Scientist: How does a small helical protein fit against a sheet where aromatic and aliphatic side chains lie among charges and exposed backbone groups? That is the problem posed by this bacterial DUF1579 domain-containing protein.

The target sequence is: MTDREREFTEQMRNVVLIGNFTIEGRERRDGLPERYEITEVSKLEGDRWRFNARVKYGNVDVTLPVVVPMVWAGDTPMISITDFAIPGLGDEFGARVVFYDNRYAGTWDHGEYGGMMYGTIEPLAGQ

The starting minibinder, of 69 residues, is: SMTTAELMKRVLEKLAAGNPDDPQVMEDLNELTRRADAGDEKAQKATFILLFAIRSGEEMIDIFAERVQ

The two are predicted to dock like this:
């Protein structure tokens, strides 16, 4: 692993992404709240990275292993999902998310829907 | 056994119907997780899509459930 990859791995251990997302083509204009708990990230083969993300919804409480491609602009990593489709499950999903200076910002799209997502990266509370 | 697409569809359908507490939801999520950890690329894509839908709430769950028709 390079220094920038090791640094990103350390920065993303036991953090929470707190922010907002939007849905274009809907009547809502204000950012909707979002929260992602990231326990760790790790580099896989090539440009692929695993994020272990915990989500809660009702009684659902799971940590999902998400594997995404990342690219680098200098010292700045970006998730770059351009052709995420599962046969039989509808349209392609896309997301491009930059991480820098304890902030994240990007776009998402799914078929005719899309929007923005953005916020801060903070240590998990109670550390 | 069920394909990744079928598992994902069942999860989204139950969530969109307002049934997140149905034990089948957790069973399907656990199986998708097992496949993703074993290196199944379709399952890895499914876990990411489900993460985004679940974290973004009911409206996104409805959108994603509609798209799997």
């Amino acid at each position: 692993m390079t220094d920038r990859e090791r640094e990103f791995t350390e920065q993303m251990r036991n953090v929470v992404l707190i922010g907002n997302f939007t849905i274009e083509g809907r009547e809502r204009r204000d950012g909707l709240p979002e929260r992602y708990e990231i326990t760790e990230v790790s580099k896989l083969e090539g440009d692929r990275w695993r994020f272990n993300a915990r989500v809660k919804y009702g009684n659902v409480d799971v940590t999902l292993p998400v594997v995404v491609p990342m690219v680098w602009a200098g010292d700045t990593p970006m998730i770059s999902i351009t052709d995420f489709a599962i046969p039989g499950l509808g349209d392609e999903f896309g997301a491009r998310v930059v991480f820098y200076d304890n902030r994240y910002a990007g776009t998402w799209d799914h078929g005719e829907y899309g929007g923005m997502m953005y916020g801060t990266i903070e240590p998990l509370a109670g550390q | 056994s069920m394909t990744t697409a079928e598992l994902m569809k069942r999860v989204l359908e139950k969530l969109a119907a307002g049934n997140p507490d149905d034990p089948q939801v957790m069973e399907d999520l656990n199986e998708l997780t097992r496949r993703a950890d074993a290196g199944d690329e379709k399952a890895q894509k499914a876990t990411f899509i489900l993460l985004f839908a679940i974290r973004s709430g009911e409206e996104m769950i409805d959108i994603f459930a509609e798209r799997v028709q």

Colleague: It has to cover the nonpolar surface while leaving polar groups with partners or water. Every gain, loss and neutral effect I describe, like every structure, is computed rather than measured. Each step makes an edit to the reference, meaning the best design so far, and only an improvement is carried forward.

Scientist: What happens with Phe64 to Ile, in the binder's fourth helix?

Colleague: Predicted affinity is about the same. The phenylalanine lies against target Phe93 and His110, whereas isoleucine reaches only Phe93. The histidine contact from this position therefore seems dispensable. The starting design remains the reference.

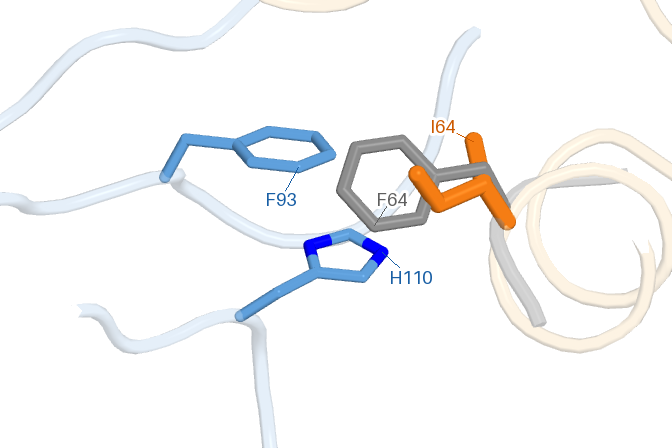
Phe64 to Ile beside target Phe93 and His110, with the old side chain gray, the new one orange and target residues blue. The close-ups each come from a single predicted structure, whose polar contacts are dashed; a bond that most other predictions lack is treated as absent in the text.

Scientist: And Ala36 to Lys, in helix 2?

Colleague: Predicted affinity falls sharply. Alanine only grazes target Pro65, and with lysine the binder cannot be placed reliably. A long, charged side chain may not fit there, but without a trustworthy structure that is a guess. Alanine stays.

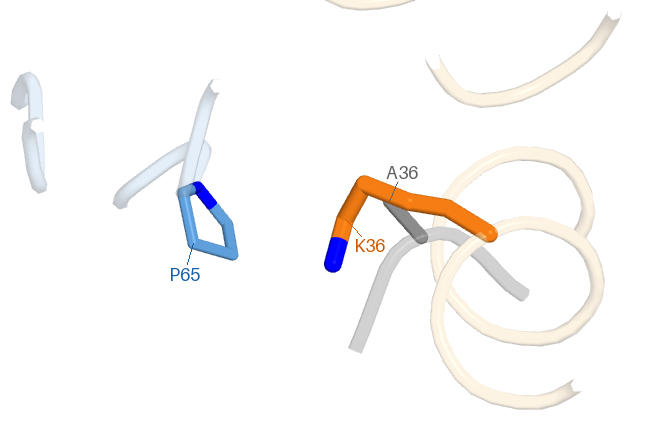
Ala36 to Lys, with target Pro65.

Scientist: What does Arg67 to Ser do, near the end of helix 4?

Colleague: It is predicted to be harmless, though no improvement. Arginine forms a salt bridge with target Asp91 and rests on His110, and serine keeps only the histidine contact. Perhaps the ion pair earns little more than it costs to draw the charges out of water.

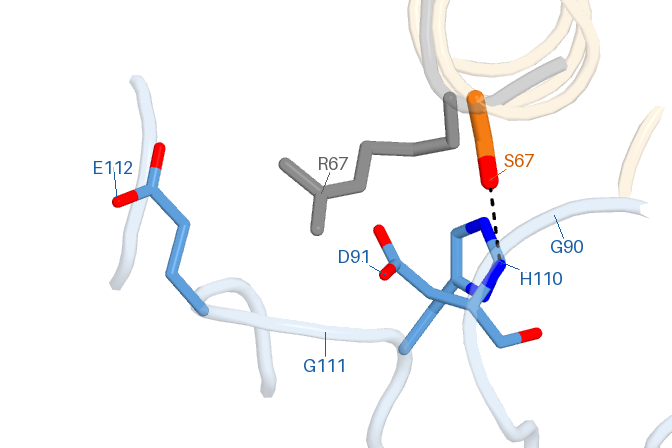
Arg67 to Ser, with target Asp91, His110 and Glu112.

Scientist: How about reversing the neighboring charge, Glu66 to Lys?

Colleague: Predicted affinity hardly moves. Glutamate brushes target Tyr113, while lysine finds no lasting partner. Elsewhere, binder Gln44 loses its hydrogen bond to target Arg48 and binder Ile49 leaves target Phe93, with no evident net cost. The reference is unchanged.

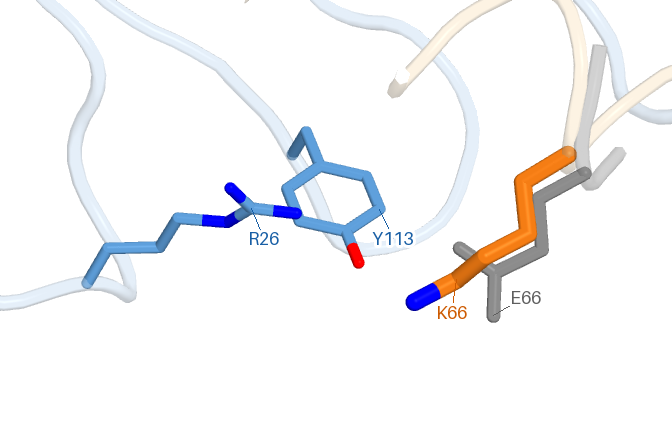
Glu66 to Lys, near target Arg26 and Tyr113.

Scientist: Back in helix 2, how does Thr33 to Trp fare?

Colleague: Predicted affinity is lower. Threonine sits against target Pro65. Tryptophan touches both that proline and target Leu64, but binder Thr47 loses its own packing against the proline. The bulky indole may disturb the neighboring fit, and threonine is retained.

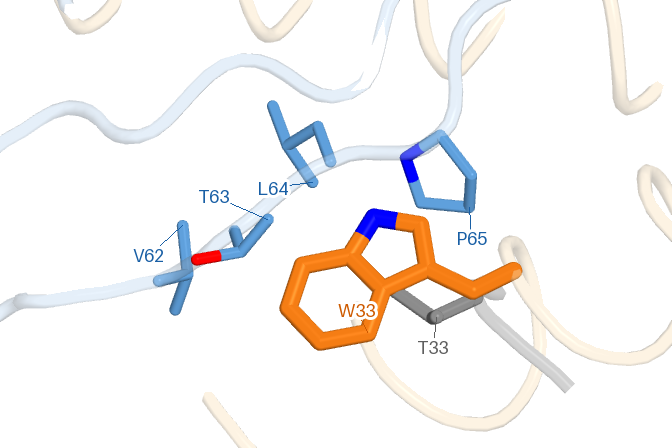
Thr33 to Trp, along target Val62 through Pro65.

Scientist: What about Ile63 to Pro, within helix 4?

Colleague: The two are level by the score. Isoleucine contacts target Ile23, Arg26 and Tyr113, whereas proline meets target Phe93 and its backbone hydrogen-bonds to His110. Binder Leu29 and Arg55 gain contacts while binder Phe48 and Leu51 lose some. Proline usually strains a helix, so the rearrangement may be compensating. It is not adopted.

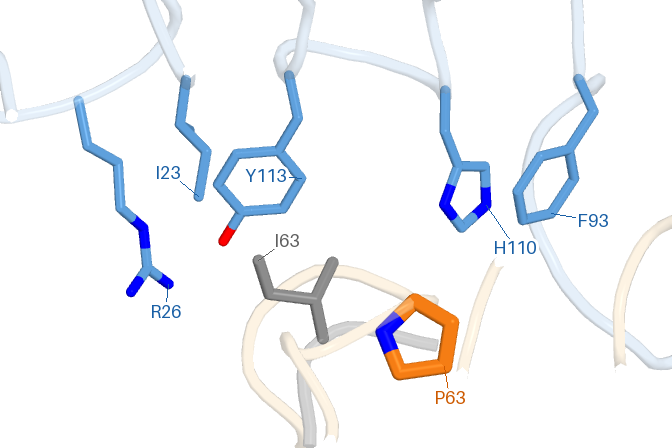
Ile63 to Pro, among target Ile23, Arg26, Phe93, His110 and Tyr113.

Scientist: The next step is Lys42 to Leu, in helix 3. What follows?

Colleague: Predicted affinity holds steady. Lysine only skims target Ile86 and Pro87. Leucine settles against both, and binder Leu29 picks up target Val60. A nonpolar side chain suits that loop chemically, but the extra contacts bring no clear benefit, so lysine remains.

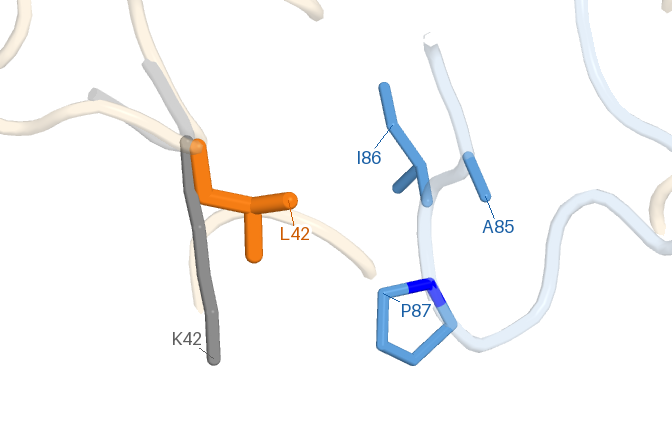
Lys42 to Leu, beside target Ala85, Ile86 and Pro87.

Scientist: And Lys45 to Arg, a turn further along?

Colleague: That edit is predicted to be neutral. Both side chains lie against target Phe84 and Ile86, and arginine adds a hydrogen bond to the backbone of target Ala85. Such a bond may simply replace one with water. The reference is still the starting design.

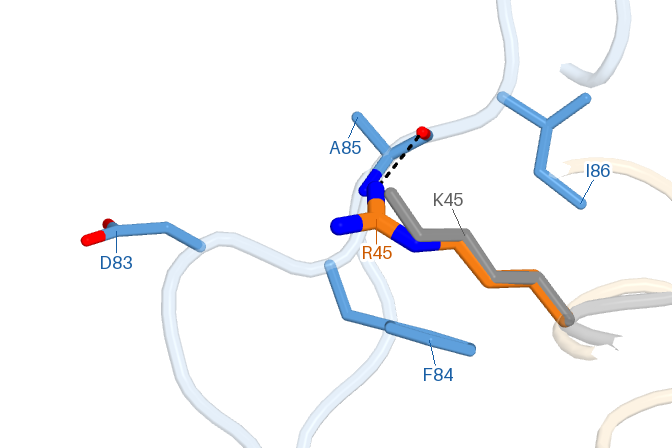
Lys45 to Arg, with target Phe84, Ala85 and Ile86.

Scientist: What comes of Arg55 to Gly, late in helix 3?

Colleague: Predicted affinity rises. Arginine leans on target Arg35 and Tyr36 and hydrogen-bonds to the Arg35 backbone. Glycine gives up that packing and bonds to the same residue backbone to backbone. Binder Ser56 gains a hydrogen bond to target Tyr36, although binder Met60 loses target Ile23. Removing a long positive side chain beside a target arginine plausibly lets the helix seat better on the strand. Gly55 enters the reference.

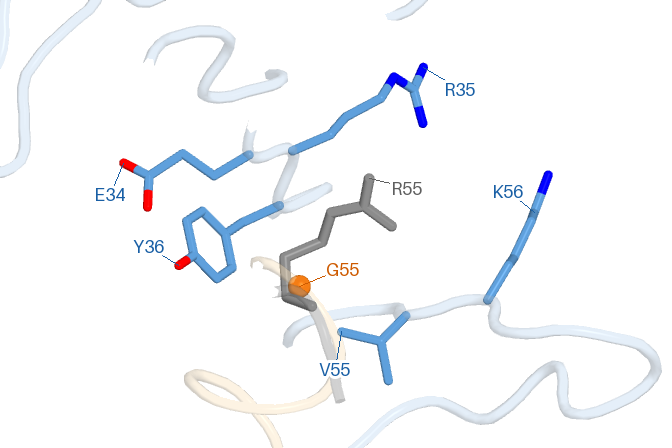
Arg55 to Gly, with target Glu34, Arg35 and Tyr36.

Scientist: On that background, what does Met26 to Ser do in helix 2?

Colleague: Predicted affinity is essentially unchanged. Methionine covers target Val60 and Val62, while serine scarcely reaches Val60. Binder Val25 and Leu29 now contact that valine, which may make up for the loss. Methionine is kept.

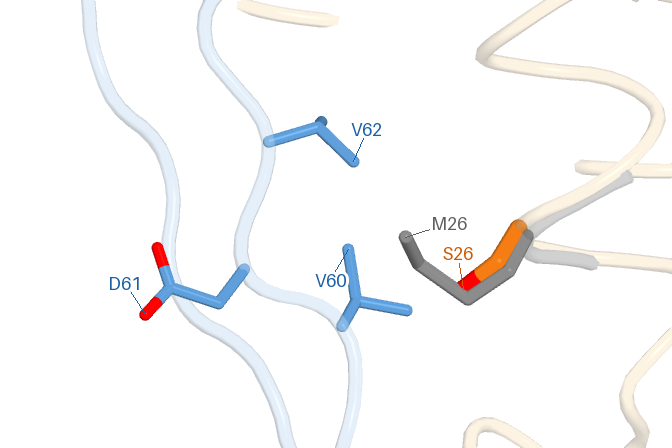
Met26 to Ser, near target Val60 and Val62.

Scientist: And Leu15 to Met, in helix 1?

Colleague: It ties with the reference by the score, so leucine stays. Either residue rests against target Tyr57, and that ring appears equally well served by a branched or an unbranched nonpolar chain of similar size.

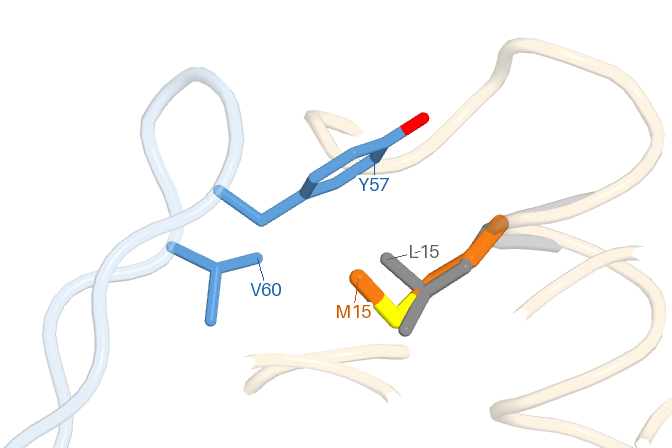
Leu15 to Met, with target Tyr57 and Val60.

Scientist: What about Leu51 to Ala, in the middle of helix 3?

Colleague: Predicted affinity is much higher. Leucine contacts target Tyr36, Ala53, Val55 and Val66, while alanine sits on target Leu64 instead. Around it, binder Ile49 gains target Phe84, binder Ile54 gains target Lys56, and binder Glu58 meets target Tyr57 as binder Pro20 leaves it. My inference is that leucine, despite its contacts, is too bulky for the helix to lie comfortably on the sheet. Ala51 joins Gly55 in the reference.

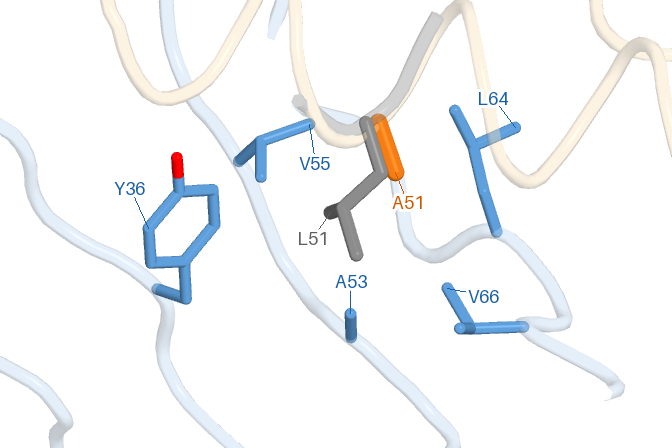
Leu51 to Ala, among target Tyr36, Ala53, Val55, Leu64 and Val66.

Scientist: Returning to helix 4, how does Arg67 to Leu compare?

Colleague: There is no appreciable change in predicted affinity. In this reference, arginine pairs with target Asp91 and Glu112 and lies against His110 and Tyr113. Leucine preserves the ring contacts but drops the salt bridges, and binder Glu66 comes near the like charge of target Glu112. As with serine, the positive charge looks optional, though arginine stays.

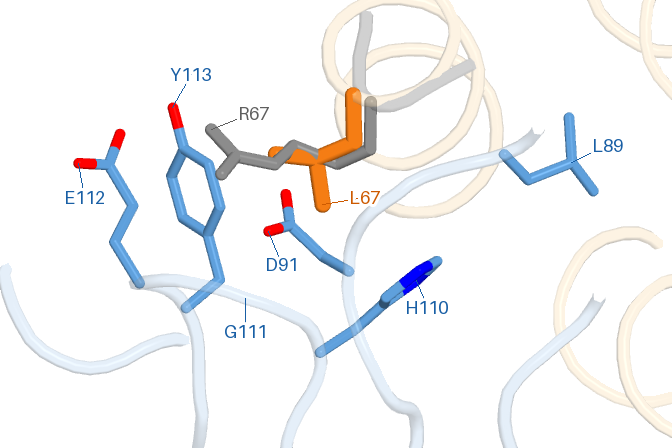
Arg67 to Leu, with target Asp91, His110, Glu112 and Tyr113.

Scientist: And Phe48 to Thr, in helix 3?

Colleague: That is predicted to be helpful. Phenylalanine reaches a nonpolar cluster of target Val66, Val68, Ile81, Phe84 and Phe93. Threonine retains Val66 and Phe84 and adds a hydrogen bond to the backbone of target Val67. The backbone of binder Phe52 also bonds to target Tyr36, while binder Ile49 loses target Phe84. The gain could come from the polar bonds, the reduced bulk or both. Thr48 is carried forward.

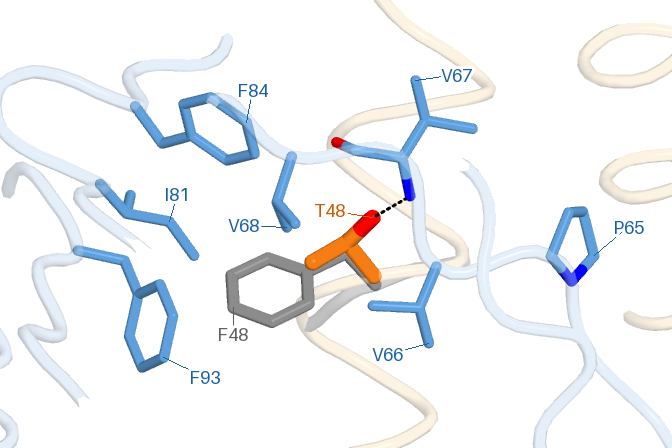
Phe48 to Thr, among target Val66, Val67, Val68, Ile81, Phe84 and Phe93.

Scientist: What does Arg67 to Lys give?

Colleague: Predicted affinity stays about level. Lysine keeps the salt bridge to target Glu112 and the contacts with His110 and Tyr113, but touches Asp91 without pairing with it. Binder Met8 also gains target Ile86. This fits the tolerance seen with serine and leucine, and the reference stands.

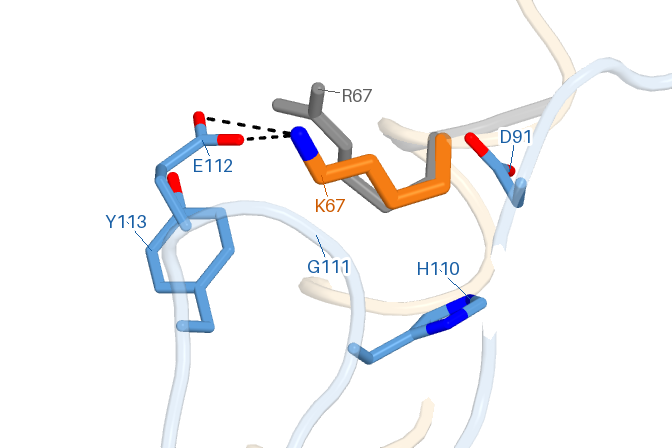
Arg67 to Lys, beside target Asp91, His110, Glu112 and Tyr113.

Scientist: How does Lys45 to Arg behave in the present reference?

Colleague: Again it is neutral by the score. Here lysine already hydrogen-bonds to the backbone of target Ala85 and lies along Phe84 and Ile86, so arginine reproduces what is there. A new contact between binder Met8 and target Ile86 makes no evident difference. Lysine stays.

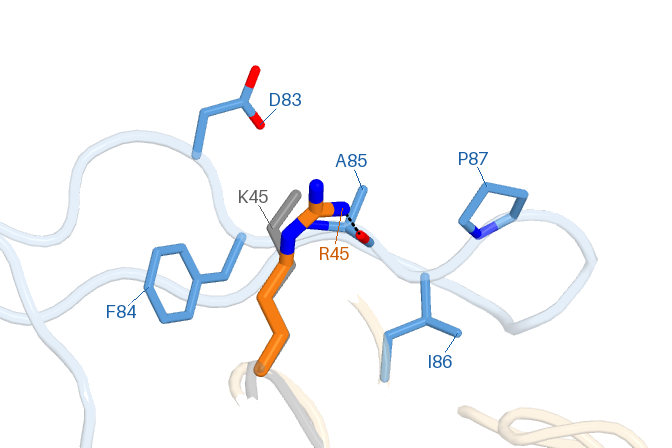
Lys45 to Arg, along target Asp83 through Pro87.

Scientist: What about Asp21 to Thr, in the loop after helix 1?

Colleague: Predicted affinity is similar, and the edit is not kept. Aspartate touches and hydrogen-bonds to target Asn59, and threonine does likewise, bonding through its backbone, so the carboxylate seems unnecessary. Binder Met26 loses target Val60, and binder Phe52 loses its backbone bond to target Tyr36, without a clear penalty.

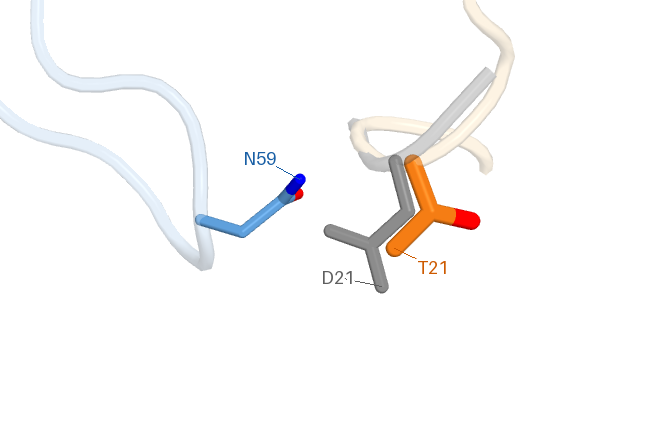
Asp21 to Thr, with target Asn59.

Scientist: Which design ranks highest overall?

Colleague: The one combining Arg55 to Gly, Leu51 to Ala and Phe48 to Thr. It is far superior to the start by the score, and its interface is modelled with confidence.

Its sequence is: SMTTAELMKRVLEKLAAGNPDDPQVMEDLNELTRRADAGDEKAQKATTILAFAIGSGEEMIDIFAERVQ

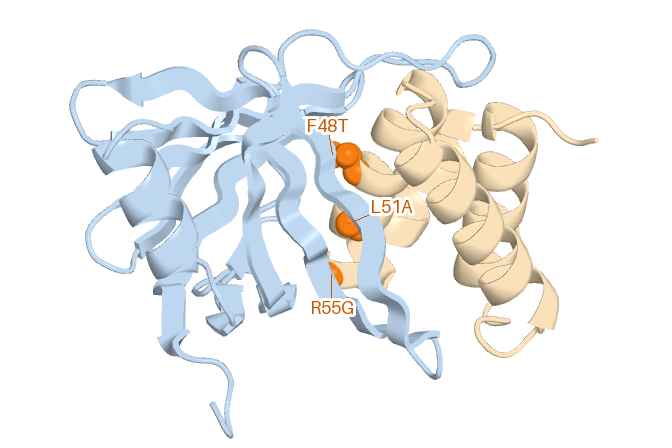
The whole final complex, with the target pale blue, the binder pale orange and the side chains that differ from the start as orange spheres.

Scientist: So what does this target want from a binder?

Colleague: The predictions favor small residues along the face of helix 3 that meets the strands: threonine at 48 to bond with the backbone of target Val67, alanine at 51 against target Leu64, and glycine at 55 to pair backbones with target Arg35. At each position the larger residue touches more of the target yet ranks lower.

Larger nonpolar groups lie around that face in the model. Binder Phe52 meets target Phe93, Trp108 and Met117, and binder Met60 meets target Phe21 and Trp108. Binder Asp37 and Gln44 supply polar partners for target Arg50 and Arg48, respectively. None of these binder positions is edited, so their importance is inferred from structure alone.

Binder positions 15, 21, 26, 42, 45, 63, 64, 66 and 67 tolerate the substitutions tried, with no predicted gain. What the predictions disfavor is tryptophan at 33 or lysine at 36, where helix 2 passes target Pro65, and the bulkier original residues at 48, 51 and 55.